# Mutating an antibody Fv against a Dickeya XRE-family regulator

The target is an XRE-family transcriptional regulator from Dickeya.

Target sequence: MQTEEQRRAFGQRLKALRNQQRRTQKDIAARIGVQLSQYNKYESGMHIPPADKLIQLSELFSTTIDHLLRGSHDELAPISNTRLMERFKALAQCLPEEQETVIKLIDAVVVKHRVESAMRPIDQEKDN

Starting Fv, numbered sequentially along each chain: VH: EVTLKESGPALVKPTQTLTLTCTFSGFSLSTFLVGVGWIRQPPGKALEWLANILWNDKKEYNPSLKNRLTISKDTSKNQVVLTMTNMDPVDTATYYCARTVQTTLRVWGQGTMVTVSS VL: DIQMTQSPSSLSASVGDRVTITCLASEDIDDFLAWYQQKPGKAPKLLIYAADTLQSGVPSRFSGSGSGTDYTLTISSLQPEDFATYYCQQSLRLPETFGGGTKVEIK

Computed backbone of the complex, before any changes:
């Protein structure tokens, strides 16, 4: 059993995100295709949504499933490149197979970068 | 302890632009779901909401005033700036900034009185 | 815009009285309702948010109730320090709007 504390924290995060967007429970329930009573159980911590509903909620609130389930991770997380962020948002709506293809490309680019960096001195970047 | 303080001119002439600065401490405007809002209150009158700026740089304006208002933040200085153009005597009010969480104005500054007269 | 109508606009009461202030929204605001207290010459102070949730540090004699369009602030036993003007505010739809205020005077 997931702890009651963890379920309540999840429900409180849903409520905070919904309130911030100025949306009613009825509106969110309709948008994700559940009964209002079922959505209320998500916010009260009685139930955790199934995976398909977690995906829909993360898209609706423009956040990650990890953030919904675990709360605030590092405040360092935001991607500063807005073009990159917009492409990730669009990718979230693609088919799983398409998403997997892009993940493989990202992995390949990161590995290539690590190899090239190991062959040259690595410059430290300063935060601005 | 969370505090906010408004600063700016006490007297503005009609048609001039008002610039108000909210300087705060005890919180960061980079914190998730946090924002700063501006509210005004004409003497002896009710409160009127003006604008919000959120941690993710989302800006919300009172539609009746949106062509006159600009809100911005300077995270390095813990400041939010409100600019209001084409001031008129009816804009005479005490102006407040406040920390917002989940649309609620949780902590208010002391306010600054702005008088608009020729 | 959502209009917020407070009643009464003013009242006088004795220390120890139960005081009730009402706020009517022109449309359903789904508990996006806050109550503020403002003393003369001071900034407003949050008392209650989400219609019925008491802000930390606010005395338990303050309570909020209601739903839909009809909301109520209750002070169960009025104290001398409760002399103030009280405002409701909706935050479901922009612009956020306040009620006209209720001035509470203590005899």
């Amino acid at each position: 059993m997931q702890t009651e504390e963890q379920r309540r924290a999840f429900g409180q995060r849903l409520k905070a995100l919904r309130n911030q967007q100025r949306r009613t429970q009825k509106d969110i329930a309709a948008r994700i295709g559940v009964q209002l009573s079922q959505y209320n159980k998500y916010e009260s911590g009685m139930h955790i949504p199934p995976a398909d509903k977690l995906i829909q909620l993360s898209e609706l609130f423009s956040t990650t499933i990890d953030h919904l389930l675990r709360g605030s991770h590092d405040e360092l997380a935001p991607i500063s490149n807005t073009r990159l962020m917009e492409r990730f948002k669009a990718l979230a709506q693609c088919l799983p197979e398409e998403q997997e293809t892009v993940i493989k490309l990202i992995d390949a680019v990161v590995v290539k970068h690590r190899v090239e960096s190991a062959m040259r001195p690595i410059d430290q970047e300063k935060d601005n | 302890e969370v505090t906010l303080k408004e600063s700016g001119p006490a007297l503005v002439k009609p048609t001039q632009t008002l610039t108000l600065t909210c300087t705060f401490s005890g919180f960061s405007l980079s914190t998730f779901l946090v924002g700063v809002g501006w509210i005004r209150q004409p003497p002896g009158k009710a409160l009127e909401w003006l604008a919000n700026i959120l941690w993710n740089d989302k800006k919300e304006y009172n539609p009746s005033l949106k062509n006159r208002l600009t809100i911005s933040k300077d995270t390095s200085k813990n400041q939010v700036v409100l600019t209001m153009t084409n001031m008129d005597p009816v804009d005479t009010a005490t102006y407040y900034c406040a920390r917002t969480v989940q649309t609620t104005l949780r902590v208010w500054g002391q306010g600054t009185m702005v008088t608009v007269s020729s | 815009d959502i209009q917020m109508t407070q009643s009464p606009s003013s009242l006088s009461a004795s220390v120890g009285d139960r005081v009730t202030i009402t706020c009517l929204a022109s449309e359903d605001i789904d508990d996006f309702l806050a109550w503020y207290q403002q003393k003369p010459g001071k900034a407003p102070k949050l008392l209650i948010y989400a219609a019925d949730t008491l802000q930390s540090g606010v005395p338990s004699r303050f309570s909020g109730s209601g739903s839909g369009t009809d909301y109520t602030l209750t002070i169960s036993s009025l104290q001398p320090e409760d002399f103030a003007t009280y405002y409701c505010q909706q935050s479901l739809r922009l612009p956020e709007t306040f009620g006209g205020g209720t001035k509470v005077e203590i005899k």

All structures and binding outcomes here are computational predictions, and none has been measured.

## Trial 1: heavy L105→D

True or false: heavy L105→D is predicted to weaken binding.

Result: True, predicted binding weakens, so the starting Fv remains the parent, the best design so far. Neither residue at this CDR-H3 position keeps a steady contact with the target, and heavy F32 even gains one with target D74. The contacts do not explain the loss.

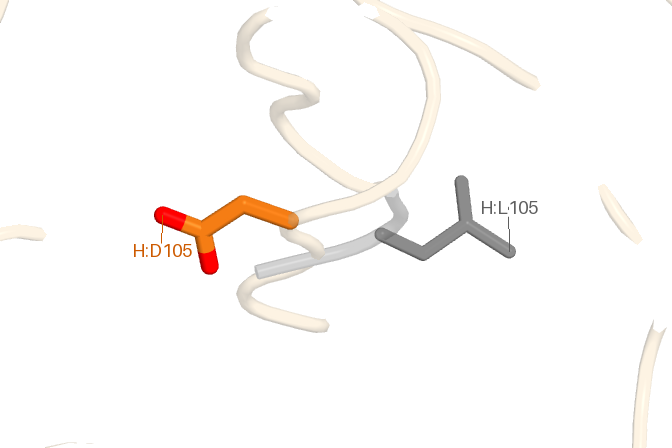
Heavy L105→D is overlaid with the old side chain gray and the new one orange; target residues, blue in close-ups, are too distant to appear here. These views use one predicted model apiece and draw its polar contacts as dashes; the text goes by what most predictions agree on, which may be fewer bonds.

## Trial 2: light D30→L

Is light D30→L predicted to strengthen or weaken binding?

Result: It is predicted to weaken it greatly, and the parent stays. Light D30, in CDR-L1, rests against target T24, whereas the leucine variant cannot be placed reliably on the target. A hydrophobic side chain may be a poor match for this polar patch.

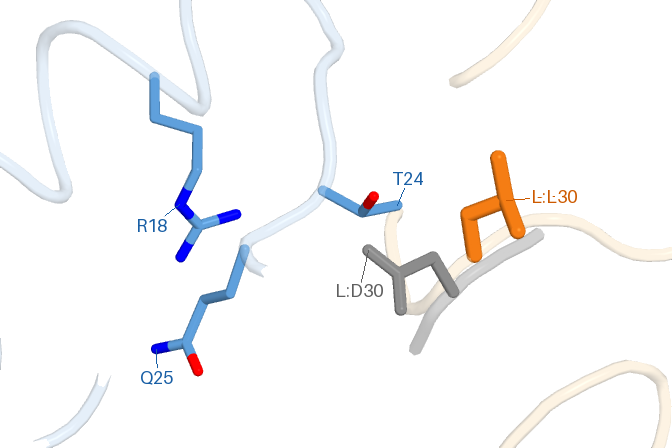
Light D30→L is shown with target R18, T24 and Q25.

## Trial 3: heavy V101→Y

Does heavy V101→Y compromise recognition of the target?

Result: No, predicted recognition improves, and the mutation joins the parent. The valine in CDR-H3 has no lasting target contact, and the tyrosine only grazes target Q20. The larger ring might support the loop's shape, but so faint a contact leaves the cause open.

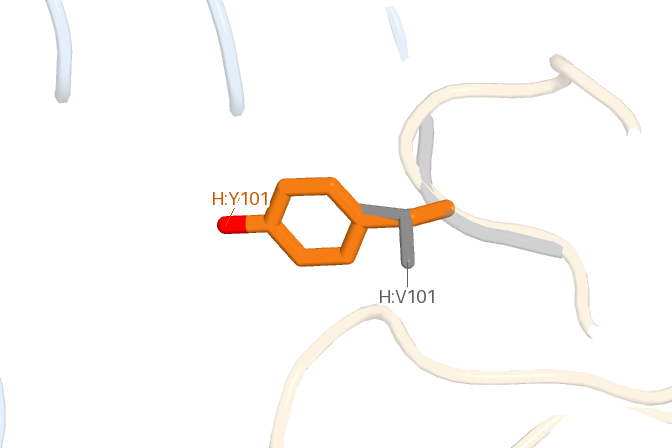
Heavy V101→Y is overlaid, with no target residue near enough to draw.

## Trial 4: light D30→E

What's the verdict on light D30→E?

Result: Neutral. Predicted binding is about the same, and the parent keeps light D30. Both acids lie against target T24 and hydrogen-bond to the backbone of target Q25. Neighbouring light D31 gains a salt bridge to target K15, without a clear net benefit.

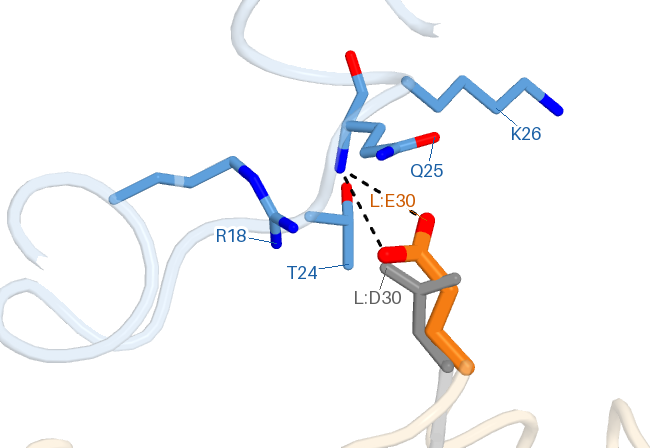
Light D30→E is shown with target R18, T24, Q25 and K26.

## Trial 5: heavy T103→V

Is heavy T103→V an improvement over the parent?

Result: No, predicted binding is on par, and the parent stays. The threonine in CDR-H3 touches target R22; valine, similar in size but nonpolar, touches target Q20 as well. The Fv shifts, however, and heavy Q102 loses its hydrogen bond to target N19, so gain and loss may cancel.

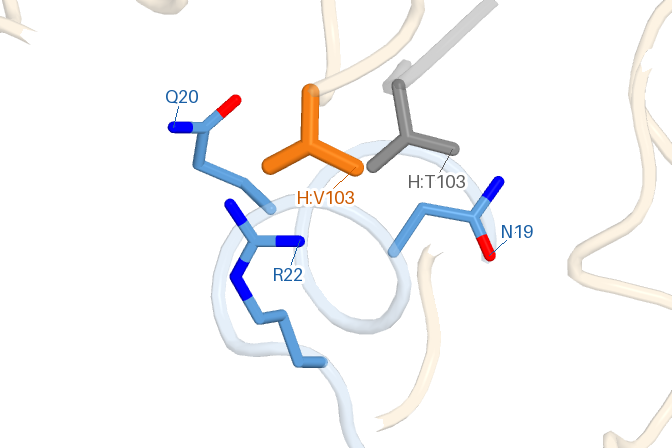
Heavy T103→V is shown with target N19, Q20 and R22.

## Trial 6: heavy L33→G and light E96→D

True or false: heavy L33→G with light E96→D is predicted to weaken binding.

Result: True, modelled binding is weaker, and neither is kept. Heavy L33, in CDR-H1, sits against target A16 and Q20, while glycine scarcely reaches Q20. In CDR-L3, the shorter light D96 retains the salt bridge to target R22 but loses the packing. Heavy Q102 also loses its backbone hydrogen bond to target Q20. Either shortened side chain could be responsible.

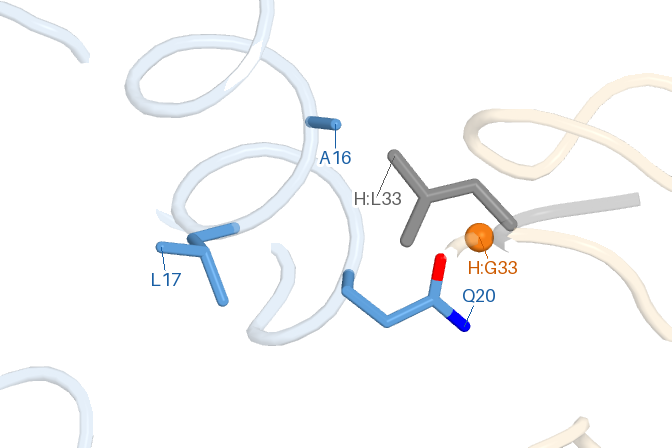
Heavy L33→G is shown with target A16, L17 and Q20.

## Trial 7: light F32→M and light S91→E

Are light F32→M and S91→E together predicted to strengthen or weaken binding?

Result: They are predicted to weaken it, and both are dropped. The light F32 ring in CDR-L1 spans target N19, R22 and R23; methionine reaches only N19. Light 91, in CDR-L3, keeps its backbone hydrogen bond to target R22. Heavy T103 gains contact with target Q20, while heavy Q102 loses its bond to target N19. Lost aromatic packing is a plausible cause, though neither mutation is tested alone.

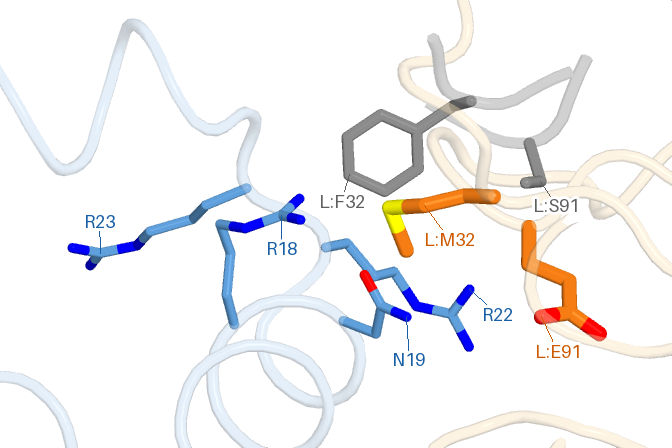
Light F32→M and S91→E are shown with target R18, N19, R22 and R23.

## Trial 8: heavy L54→F and light D30→E

Does heavy L54→F with light D30→E compromise recognition?

Result: No, predicted recognition improves, and both enter the parent. In CDR-H2, heavy F54 packs against target Q20, which leucine only brushes. The pose moves, and light E30 adds a salt bridge to target R18, packing with Q25 and a hydrogen bond to the K26 backbone. Light D31 pairs with target K15, while heavy Q102 loses its backbone bond to target Q20. Since light D30→E alone is neutral, the gain appears to need heavy F54, perhaps partly to bring the glutamate within reach of new partners.

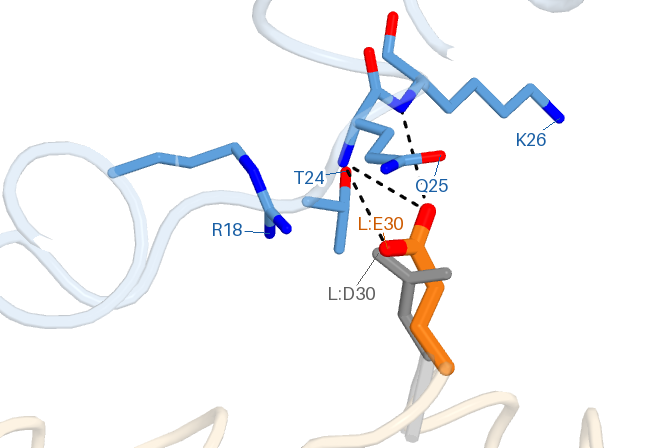
Light D30→E is overlaid beside target R18, T24, Q25 and K26.

## Trial 9: heavy T103→V

What's the verdict on heavy T103→V in the current parent?

Result: Favourable. Predicted binding improves, and the valine is carried forward. As the Fv shifts, heavy V103 keeps the contact with target R22 and adds both packing and a backbone hydrogen bond to target Q20, although heavy Q102 loses packing with target N19. That backbone bond is absent in trial 5, suggesting that the value of this mutation depends on the residues around it.

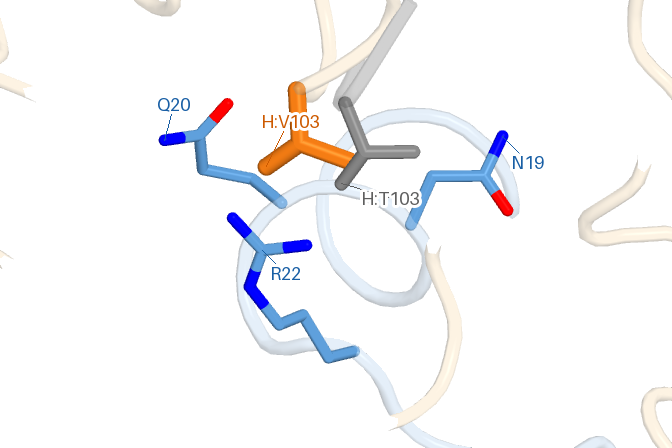
Heavy T103→V is overlaid beside target N19, Q20 and R22.

## Trial 10: heavy V103→G and light E30→D

Is heavy V103→G with light E30→D an improvement over the parent?

Result: No, it is a large step backward in predicted binding, and the parent stays. Heavy G103 has no steady hold on the target, light D30 retains only target T24, and light D31 loses its bridge to target K15. The shifted pose brings heavy F32 against target H67 and heavy Q102 against target N19. Lost reach at one or both mutated sites probably outweighs these additions.

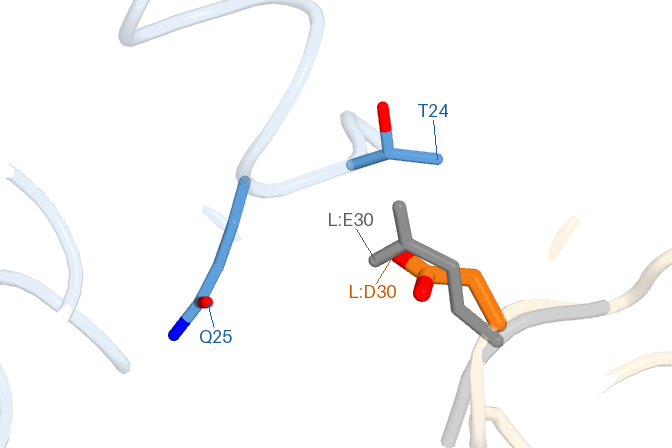
Light E30→D is overlaid beside target T24 and Q25.

## Trial 11: heavy Q102→I

True or false: heavy Q102→I is predicted to weaken binding.

Result: True, computed binding is far weaker, so glutamine stays. In CDR-H3 it touches target A16 and hydrogen-bonds to N19. Isoleucine contacts target A16, N19 and Q20 and makes a backbone bond to Q20, but its side chain cannot hydrogen-bond. The Fv moves, separating heavy L33 from target A16 and light E30 from target Q25. Extra local packing seems to come at the expense of the wider fit.

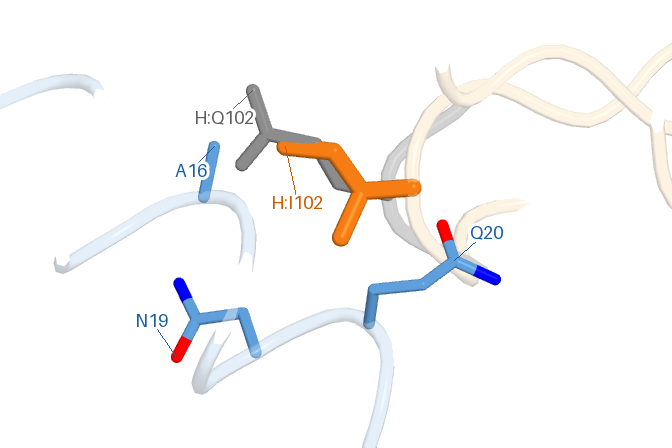
Heavy Q102→I is overlaid beside target A16, N19 and Q20.

## Trial 12: light S91→D and light L92→R

Are light S91→D and L92→R together predicted to strengthen or weaken binding?

Result: They are predicted to weaken it sharply, and neither is kept. Light 91 retains its backbone bond to target R22, while light 92 trades packing against target T24 for a hydrogen bond to the R22 backbone. In the altered pose, light E30 loses its contacts with target Q25 and K26. The new CDR-L3 charges may disturb the fit, but their effects cannot be separated.

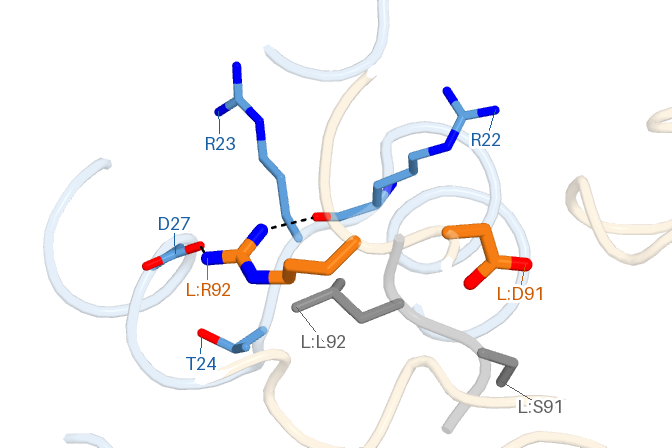
Light S91→D and L92→R are shown with target R22, R23, T24 and D27.

## Trial 13: heavy N52→R and light E96→W

Does heavy N52→R with light E96→W compromise recognition?

Result: Yes, predicted recognition is severely compromised, and the parent stays. In the parent, heavy N52 of CDR-H2 skims target R22, while light E96 packs against that arginine and forms a salt bridge with it. The variant has no reliable pose. Removing an acid while adding bulk and positive charge near an arginine is a likely, but unconfirmed, cause.

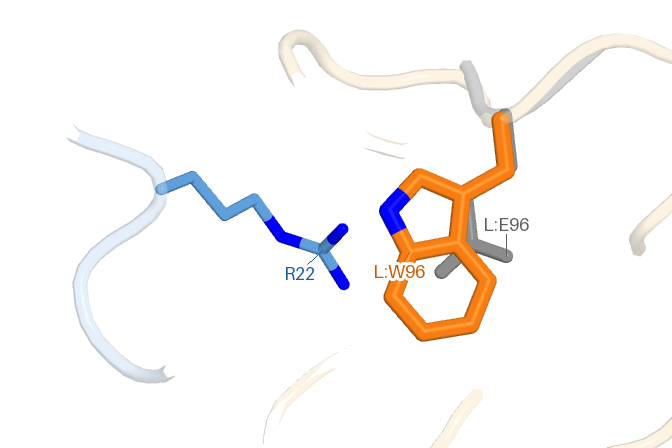
Light E96→W is laid onto the parent's pose beside target R22.

## Trial 14: heavy L33→W

What's the verdict on heavy L33→W?

Result: Unfavourable, with weaker predicted binding, so leucine stays. Tryptophan keeps the contacts with target A16 and Q20 and adds L17. The pose changes, however: heavy F32 loses target L17, and heavy V103 loses its backbone bond to target Q20. The large ring may displace its neighbours.

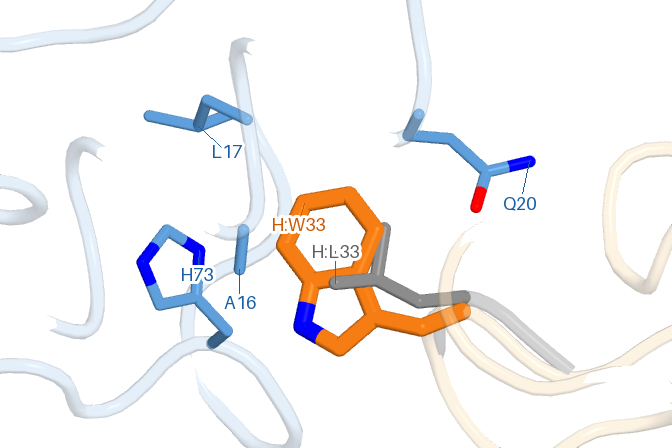
Heavy L33→W is overlaid beside target A16, L17, Q20 and H73.

## The final design

The best design, from trial 9, carries heavy L54→F, V101→Y and T103→V with light D30→E. It is predicted to bind far better than the starting Fv, and its interface is modelled with moderate confidence.

Final sequence: VH: EVTLKESGPALVKPTQTLTLTCTFSGFSLSTFLVGVGWIRQPPGKALEWLANIFWNDKKEYNPSLKNRLTISKDTSKNQVVLTMTNMDPVDTATYYCARTYQVTLRVWGQGTMVTVSS VL: DIQMTQSPSSLSASVGDRVTITCLASEDIEDFLAWYQQKPGKAPKLLIYAADTLQSGVPSRFSGSGSGTDYTLTISSLQPEDFATYYCQQSLRLPETFGGGTKVEIK

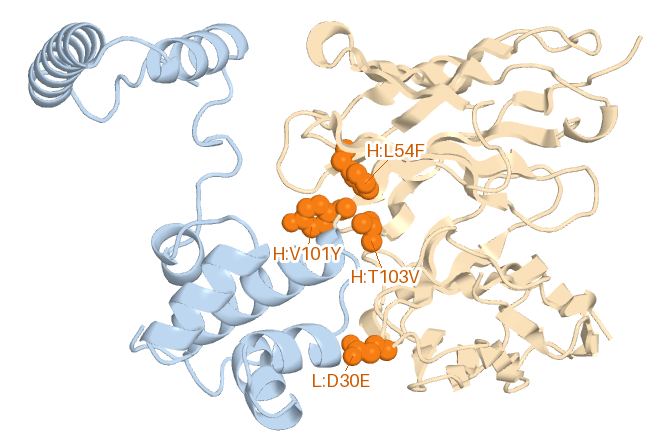
The final complex shows the target in pale blue and the Fv in pale orange, with mutated side chains as orange spheres.

## What this target wants

The predictions favour surrounding target R22 with acids at heavy E60 and light E96, packing from light F32, light L94 and heavy V103, and a backbone bond from light S91. Around target Q20, they favour aromatic heavy F54 and W55 with moderately sized, nonpolar heavy L33 and V103. Heavy Y101 also helps, for unclear reasons.

At the polar sites, they favour a hydrogen-bonding glutamine at heavy 102 for target N19, and acids at light E30 and D31 for target R18 and K15. Heavy W55 and E60 and light D31 and L94 are never mutated, so their roles rest on modelled contacts alone.

The predictions disfavour leucine at light 30, isoleucine at heavy 102, tryptophan at heavy 33 and aspartate at heavy 105. The paired mutations also caution against shortening contact side chains, adding charges at light 91 and 92, or crowding target R22 with bulk and positive charge.